Editing a nanobody against HigA

The target was the addiction module antidote protein of the HigA family.

Target sequence: MLKRNLPPVHPGEILREDYINEHNLTITEVAEGLGIARANLSAIVNGRAGISPEMAVKLAEAFGNTPQFWGNLQKNYELWHAERTVNRSKIRHFWEEWKSVQPT

Starting nanobody, numbered sequentially rather than by an antibody scheme: QVQLQESGGGLVQAGGSLRLSCTYSGQRIGRPLMGWFRQAPGKERETVATIFRGTGYTQYADAVKGRFTISRDNAKDTVYLEMNSLKPEDTAVYYCASGLDLLFNPELANWGQGTQVTVSS

Structure prediction before any mutation:
């Protein structure tokens, strides 16, 4: 069984595997269809760049889903990583009920 | 064009387990995402779990994390939901769905007819 704290898949990998490769498209074809440089799409599908809100709108138009679909994938990925890297032990708790709970 | 058939529902005691199956037939292209949804009496349908067919990436509702596991067998065109540590609040009709965007535009998905899961205390 896989462990529950494994990182989420990068949204670019989902785009590459589930939308581009599954439709027998090439990176070149999709970049042309999106009106972007191939190198920009390549960076996304290889996990070197995230999906910006502008890109989420373009992908939704191209593939027939919603900008929120792509944005949610990117947000979940980014939040998972931030929760593992941000040091919360010194962050002040501001509300009286919350002040009694120790930062972990 | 696309047909989804659920099976495996039934009556089970709290703490018990069930395994749901969903067999997919028809056009695969344009259907990268599959998932399970549920609707309890008097409540809105809610997402339970989703899986991307290509990457196998899964997502779960908070209420079922640690208890339910979604999986797929692409060779059999089948998606499973293994439900463990069942609670009375898991009682619902469970639906299988397939589409481009099950989370934000589920009206455009293909839906099965549903299978009843009843968890008694």
């Amino acid at each position: 069984m896989l462990k529950r704290n494994l990182p989420p898949v990068h949204p670019g990998e989902i785009l590459r595997e589930d939308y581009i490769n599954e439709h027998n498209l090439t990176i070149t074809e999709v970049a042309e269809g999106l009106g972007i440089a191939r190198a920009n799409l390549s960076a996304i599908v290889n996990g070197r760049a995230g999906i910006s809100p502008e890109m989420a709108v373009k992908l939704a138009e191209a593939f027939g889903n919603t900008p929120q679909f792509w944005g949610n994938l990117q947000k979940n990925y980014e939040l998972w990583h931030a929760e593992r890297t941000v040091n919360r032990s010194k962050i002040r708790h501001f509300w009286e009920e919350w002040k009694s709970v120790q930062p972990t | 064009q696309v047909q989804l058939q659920e099976s495996g529902g039934g009556l089970v005691q709290a703490g018990g387990s069930l395994r749901l199956s969903c067999t997919y037939s028809g056009q695969r292209i344009g259907r990268p995402l599959m998932g399970w949804f549920r609707q309890a009496p008097g409540k809105e349908r809610e997402t339970v779990a989703t899986i991307f067919r290509g990457t196998g990436y899964t997502q779960y509702a908070d209420a079922v994390k640690g208890r339910f596991t979604i999986s797929r067998d692409n060779a059999k065109d089948t998606v499973y939901l293994e439900m463990n540590s069942l609670k009375p609040e898991d009682t619902a009709v469970y639906y299988c769905a397939s589409g481009l965007d099950l989370l934000f535009n589920p009206e455009l998905a293909n839906w099965g007819q549903g299978t009843q899961v009843t968890v008694s205390s």

All structures and effects on binding described here are a prediction model's estimates, not measurements.

The first variant changed binder threonine 55 to lysine, in CDR2. With this edit, the binder was predicted to hold the target far less firmly. Thr55 had rested against the target's Glu13, Ile14 and Glu17 and hydrogen-bonded to its Asp18 through both side chain and backbone. The variant could not be placed reliably, perhaps because lysine was too long for such a close approach to the helix.

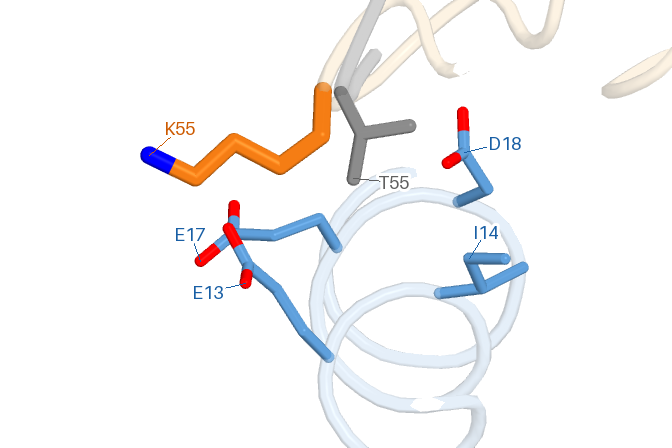
Threonine 55 to lysine, overlaid on the earlier pose, with the old side chain gray, the new one orange, and target Glu13, Ile14, Glu17 and Asp18 blue. Each close-up shows one of several predicted models, with close polar atoms joined by dashes; the text counts only contacts that most of the models share.

The predicted effect of leucine 100 to asparagine, in CDR3, was stronger binding. Leucine had touched target Gly64 and made a backbone hydrogen bond to target Tyr19. Asparagine kept that bond, lay against target Asn65, and added hydrogen bonds to Tyr19 and the backbone of target Phe63 and Gly64. Its amide apparently satisfied polar groups that a hydrocarbon could not. This became the working design.

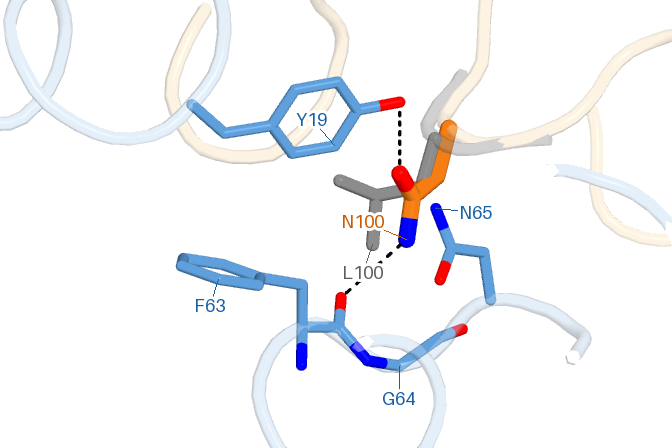
Leucine 100 to asparagine, with target Tyr19, Phe63, Gly64 and Asn65.

My read on proline 32 to tryptophan, tyrosine 57 to isoleucine and aspartate 101 to tyrosine, one in each CDR, was a large loss in predicted affinity. Pro32 had sat against target Asp18 and Tyr19, Tyr57 had covered target Pro8, Val9 and Ile14, and Asp101 had hydrogen-bonded to target Thr66. No convincing complex emerged. The new rings may have crowded the interface, though no single edit could be blamed.

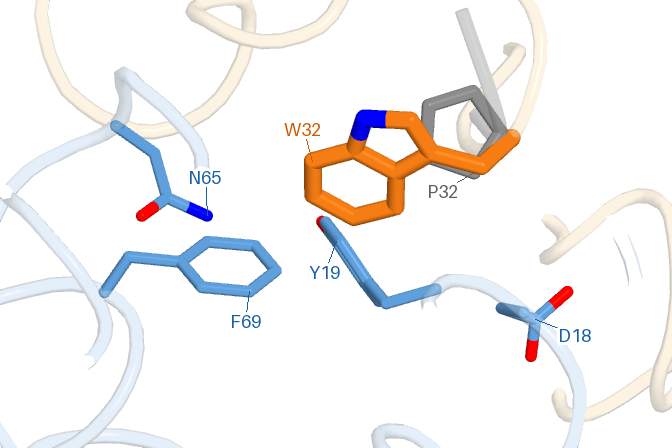
Proline 32 to tryptophan, overlaid on the earlier pose, with target Asp18, Tyr19, Asn65 and Phe69.

With phenylalanine 52 to lysine and threonine 55 to glutamate, both in CDR2, the modelled hold was much weaker. Phe52 had nestled among target Ile14, Asp18 and Phe69, and the variant found no dependable placement. Either edit could have been costly, since lysine would bring charge into a largely hydrophobic patch and glutamate would face the target's acidic Glu13, Glu17 and Asp18.

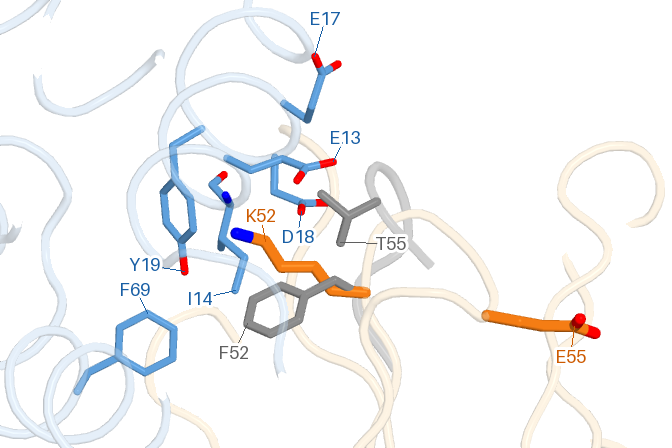
Phenylalanine 52 to lysine and threonine 55 to glutamate, overlaid on the earlier pose, with target Glu13, Ile14, Glu17, Asp18 and Phe69.

The expected effect of proline 32 to leucine, phenylalanine 52 to arginine and tyrosine 57 to valine was much weaker binding. The geometry was too uncertain to assign new contacts. Both CDR2 rings that had met target Ile14 were gone, which I suspect left that hydrophobic surface poorly covered, although the CDR1 edit may also have contributed.

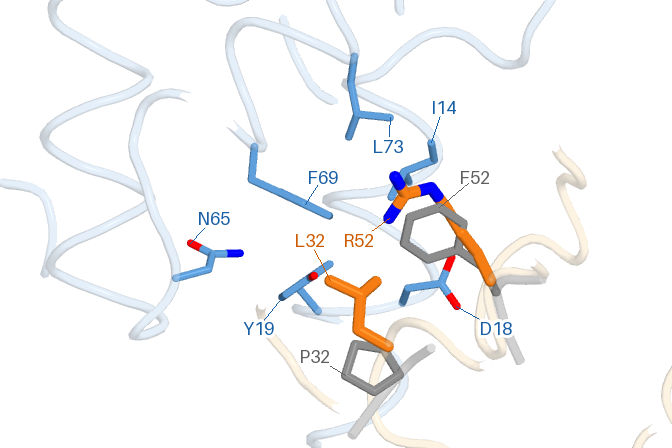
Phenylalanine 52 to arginine and proline 32 to leucine, overlaid on the earlier pose, with target Ile14, Asp18, Tyr19 and Phe69.

I read the prediction for leucine 33 to alanine in CDR1 and leucine 103 to lysine in CDR3 as probably no real difference in affinity. Ala33 gave up leucine's contact with target Phe69, while position 103 only grazed target Asn72 before and after. Binder Arg53 gained a salt bridge to target Glu22, possibly offsetting the lost packing. Neither edit was kept.

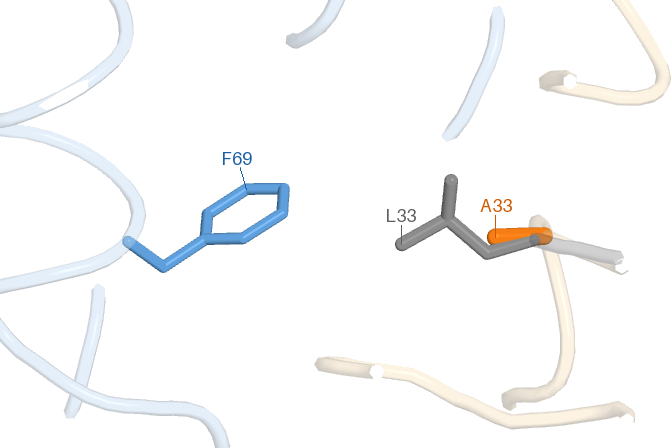
Leucine 33 to alanine, with target Phe69.

With threonine 55 to serine and asparagine 100 back to leucine, the binder was predicted to grip far less firmly. Serine preserved the hydrogen bonds to target Asp18 but, lacking threonine's methyl group, lost the packing along that helix. Leu100 touched target Tyr19 and Gly64 without any of asparagine's hydrogen bonds. Undoing the earlier gain plausibly explained at least part of the drop.

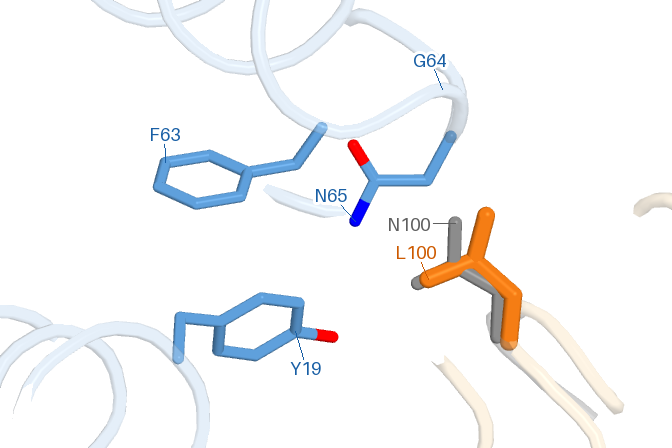
Asparagine 100 to leucine, with target Tyr19, Phe63, Gly64 and Asn65.

The computed effect of arginine 31 to asparagine in CDR1, with glycine 54 to lysine and threonine 55 to alanine in CDR2, was stronger binding. Position 31 made no lasting contact in either form. Lys54 lay along target Glu17, Asp18 and Glu22, forming a salt bridge with the last. Ala55 lost the hydroxyl's bond to target Asp18 but kept the backbone one and still touched target Ile14, while binder Tyr57 now reached target Leu73. A lysine on this acidic surface was an attractive explanation, though it was not tested alone. All three edits entered the working design.

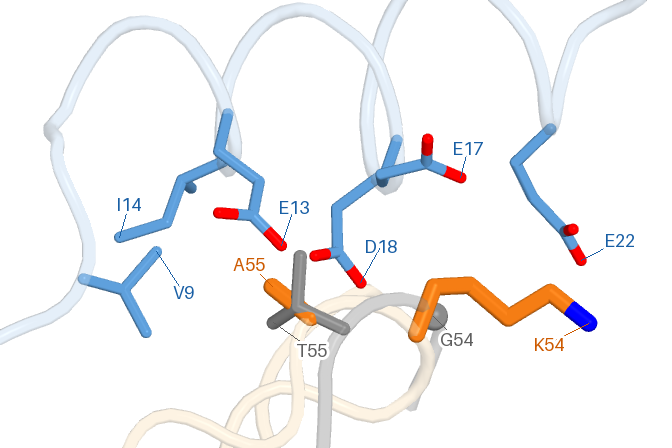
Threonine 55 to alanine and glycine 54 to lysine, with target Ile14, Glu17, Asp18 and Glu22.

My read on leucine 33 to tyrosine, with arginine 53 to lysine and glutamine 59 to aspartate in CDR2, was a steep fall in predicted affinity. Local contacts hardly explained it: Tyr33 still met target Phe69, Lys53 still paired with target Glu22, and position 59 still only brushed target Asn76. Elsewhere, binder Ile29 and Gly30 let go of target His23, and binder Asn100 lost a hydrogen bond to target Asn65, suggesting that the loops had been disturbed.

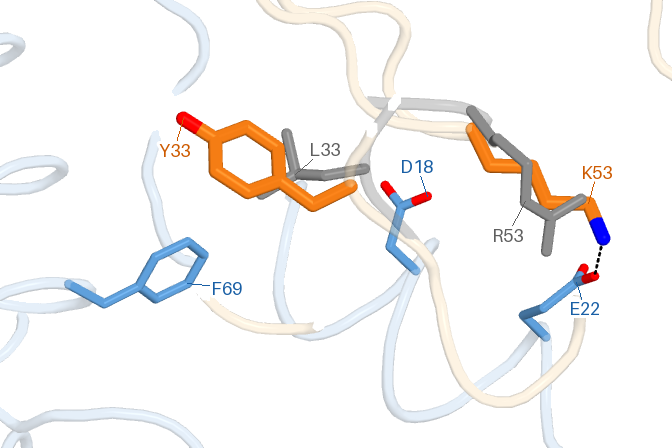
Arginine 53 to lysine and leucine 33 to tyrosine, with target Asp18, Glu22 and Phe69.

With proline 32 to leucine and, in CDR3, phenylalanine 104 to leucine, the modelled binder held much less firmly. Phe104 had spanned target Thr66, Gln68, Phe69 and Asn72, whereas leucine reached only Gln68. Leu32 added contact with target His23, and binder Arg28 paired with target Glu22, but the backbone bonds from binder Gly30 to target His23 and binder Asn100 to target Tyr19 disappeared. Losing either the broad ring or proline's rigidity could have mattered.

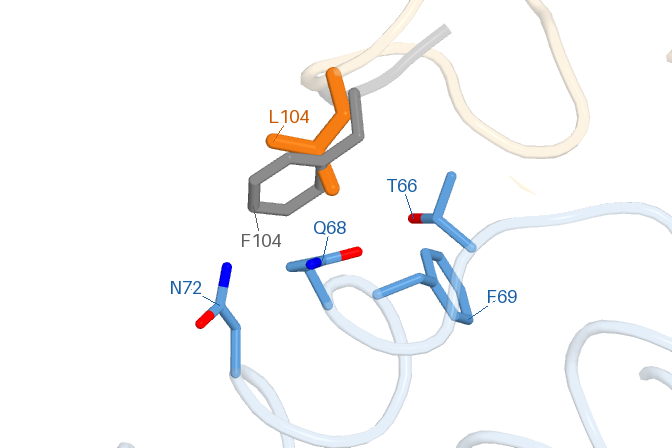
Phenylalanine 104 to leucine, with target Thr66, Gln68, Phe69 and Asn72.

The predicted effect of threonine 58 to isoleucine, aspartate 101 to isoleucine and phenylalanine 104 to methionine was far weaker binding, with no trustworthy arrangement of the complex. Thr58, in CDR2, had scarcely reached target Lys3, so I suspected the CDR3 edits more. Isoleucine could not reproduce aspartate's hydrogen bond to target Thr66, and methionine lacked phenylalanine's flat face.

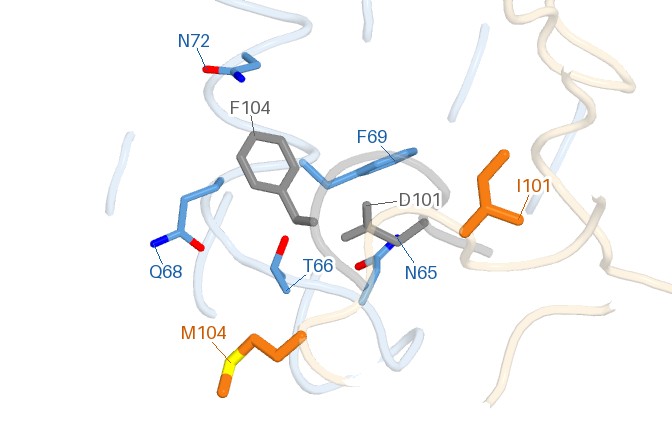
Phenylalanine 104 to methionine and aspartate 101 to isoleucine, overlaid on the earlier pose, with target Asn65, Thr66, Gln68, Phe69 and Asn72.

For glycine 30 to asparagine, phenylalanine 52 to leucine and tyrosine 57 to isoleucine, my read of the prediction was a large loss in affinity. Gly30, in CDR1, had bonded through its backbone to target His23, and both rings had contacted target Ile14 and Leu73. The variant's placement was unresolved. Hydrophobicity alone may not have replaced aromatic shape, or the loop may have needed glycine's flexibility.

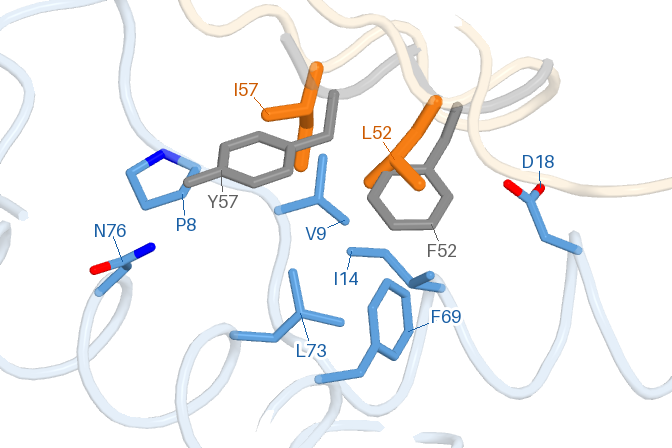
Tyrosine 57 to isoleucine and phenylalanine 52 to leucine, with target Pro8, Val9, Ile14, Phe69 and Leu73.

With tyrosine 57 to tryptophan alone, the binder was expected to hold the target less firmly. Tryptophan retained the contacts with target Pro8, Val9 and Leu73 but lost the one with Ile14. The larger ring system apparently fitted this patch less well than tyrosine had.

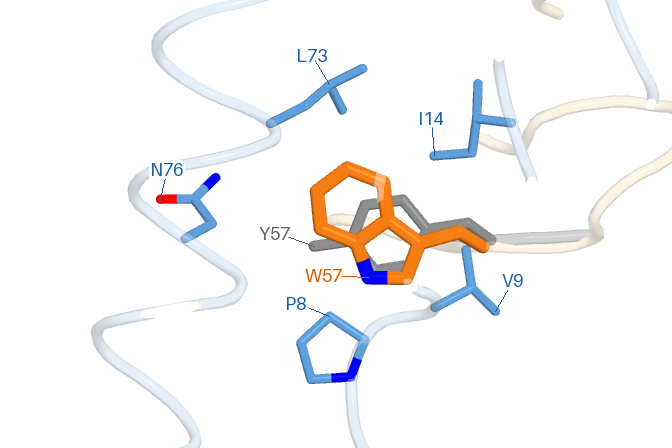
Tyrosine 57 to tryptophan, with target Pro8, Val9, Ile14 and Leu73.

The computed effect of proline 32 to threonine, arginine 53 to isoleucine and phenylalanine 104 to leucine was much weaker binding. Binder Thr32 added a hydrogen bond to target Tyr19, while Ile53 made a backbone bond to target Asp18 but lost arginine's salt bridge to target Glu22. Binder Leu104 again reached only target Gln68. That repetition suggested the ring mattered, although its removal was never tested alone.

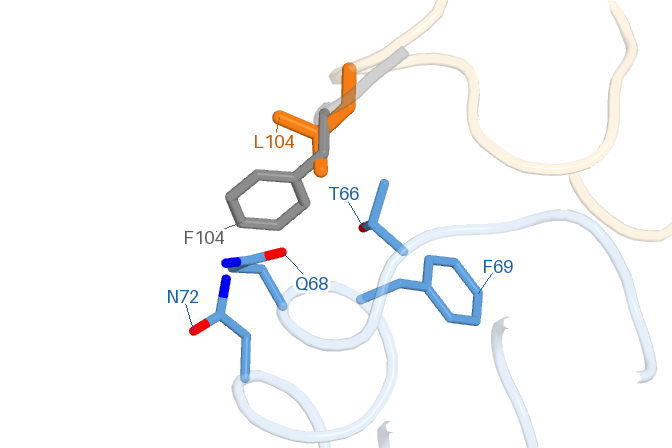
Phenylalanine 104 to leucine, with target Thr66, Gln68, Phe69 and Asn72.

My read on binder phenylalanine 52 to glutamine was a loss in predicted affinity. Glutamine still touched target Ile14 and Asp18 but no longer Phe69 or Leu73, and binder Asn100 lost its hydrogen bond to target Asn65. I inferred that the phenyl ring bridged hydrophobic surfaces in a way a polar amide could not.

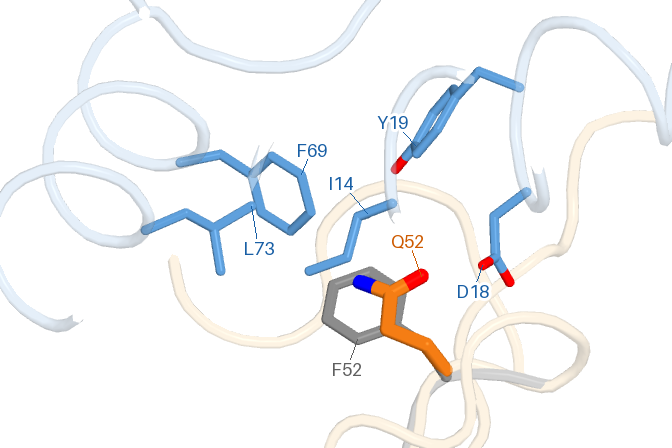
Phenylalanine 52 to glutamine, with target Ile14, Asp18, Phe69 and Leu73.

With leucine 103 to aspartate and asparagine 105 to arginine, both in CDR3, the binder was predicted to hold the target more firmly. Position 103 made no persistent contact either way, while Arg105 settled against target Thr66, which asparagine had only skimmed. Arginine's longer reach may have helped, but so modest a change in contacts left the gain largely unexplained. Both edits joined the working design.

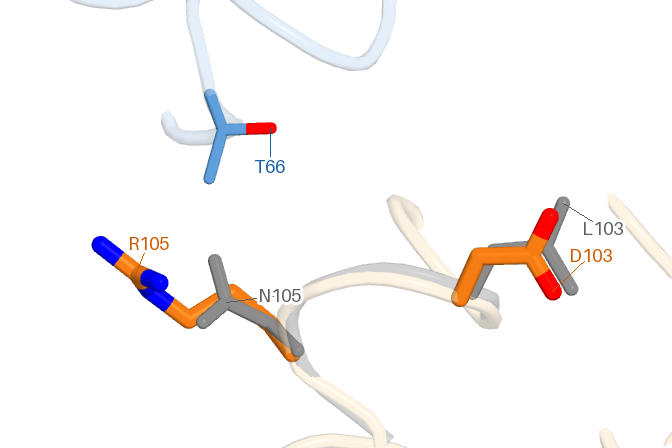
Asparagine 105 to arginine and leucine 103 to aspartate, with target Thr66.

The expected effect of glycine 30 to proline, alanine 55 to lysine and aspartate 101 to arginine was far weaker binding. Binder Lys55 formed a salt bridge with target Glu13, but the nanobody shifted on the target. Its Pro30 lost the backbone bond to target His23, and its Arg101 lost the bonds to target Thr66. Binder Asn100 also gave up bonds to target Tyr19 and Gly64, and binder Phe104 came away from target Phe69. The two long side chains may have pushed the loops out of register.

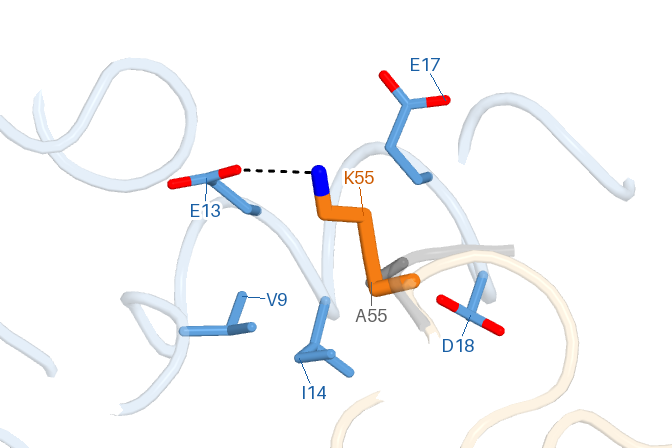
Alanine 55 to lysine, with target Val9, Glu13, Ile14 and Asp18.

I read leucine 33 to valine, lysine 54 to alanine and asparagine 100 to glycine as a loss in computed affinity. Binder Val33 no longer met target Phe69, whereas Ala54 retained lysine's packing and its backbone bond to target Asp18. Binder Gly100 kept only the backbone bond to target Tyr19. The missing amide seemed the likeliest cause, given the earlier gain from asparagine alone.

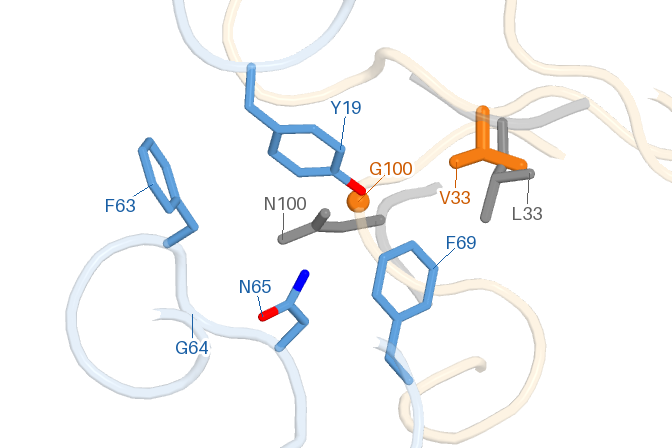
Asparagine 100 to glycine and leucine 33 to valine, with target Tyr19, Phe63, Gly64, Asn65 and Phe69.

The best design overall carried arginine 31 to asparagine, glycine 54 to lysine, threonine 55 to alanine, leucine 100 to asparagine, leucine 103 to aspartate and asparagine 105 to arginine. It was predicted to bind far more strongly than the starting nanobody, through a confidently modelled interface.

Final sequence: QVQLQESGGGLVQAGGSLRLSCTYSGQRIGNPLMGWFRQAPGKERETVATIFRKAGYTQYADAVKGRFTISRDNAKDTVYLEMNSLKPEDTAVYYCASGNDLDFRPELANWGQGTQVTVSS

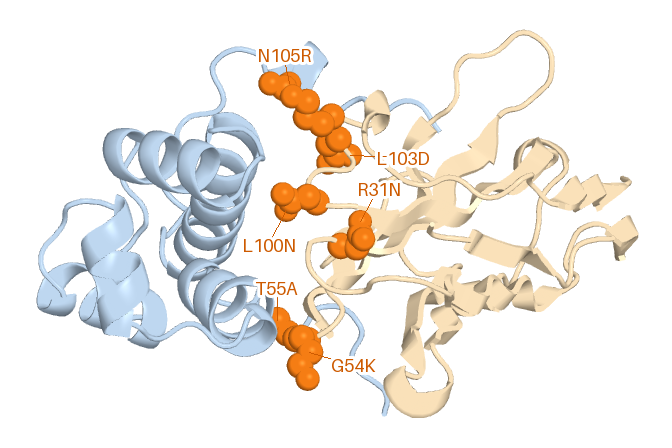
The whole final complex, with the target pale blue, the binder pale orange, and side chains that differ from the start as orange spheres.

The predictions favored aromatic rings at three binder positions: Phe52 across target Ile14, Phe69 and Leu73, Tyr57 over target Pro8, Val9 and Ile14, and Phe104 along target Thr66, Gln68, Phe69 and Asn72. Against the target's stretch from Phe63 to Thr66 they favored short hydrogen-bonding side chains, binder Asn100 and Asp101. Binder position 55 did best small enough to sit close to target Ile14 and Asp18. The preferred designs also kept binder Gly30 and Pro32, and accommodated basic residues at binder positions 53 and 54, beside the acidic helix, and at 105.

The predictions disfavored lysine at binder position 55, glutamine at 52, tryptophan at 57 and leucine at 100, each compared in a single edit. Variants that replaced Gly30, Pro32, Asp101 or Phe104, or put aliphatic side chains at 52 or 57, also fared poorly, though always with other edits present. A new salt bridge or hydrogen bond did not rescue predicted binding when those ring contacts or the CDR3 hydrogen bonds were lost.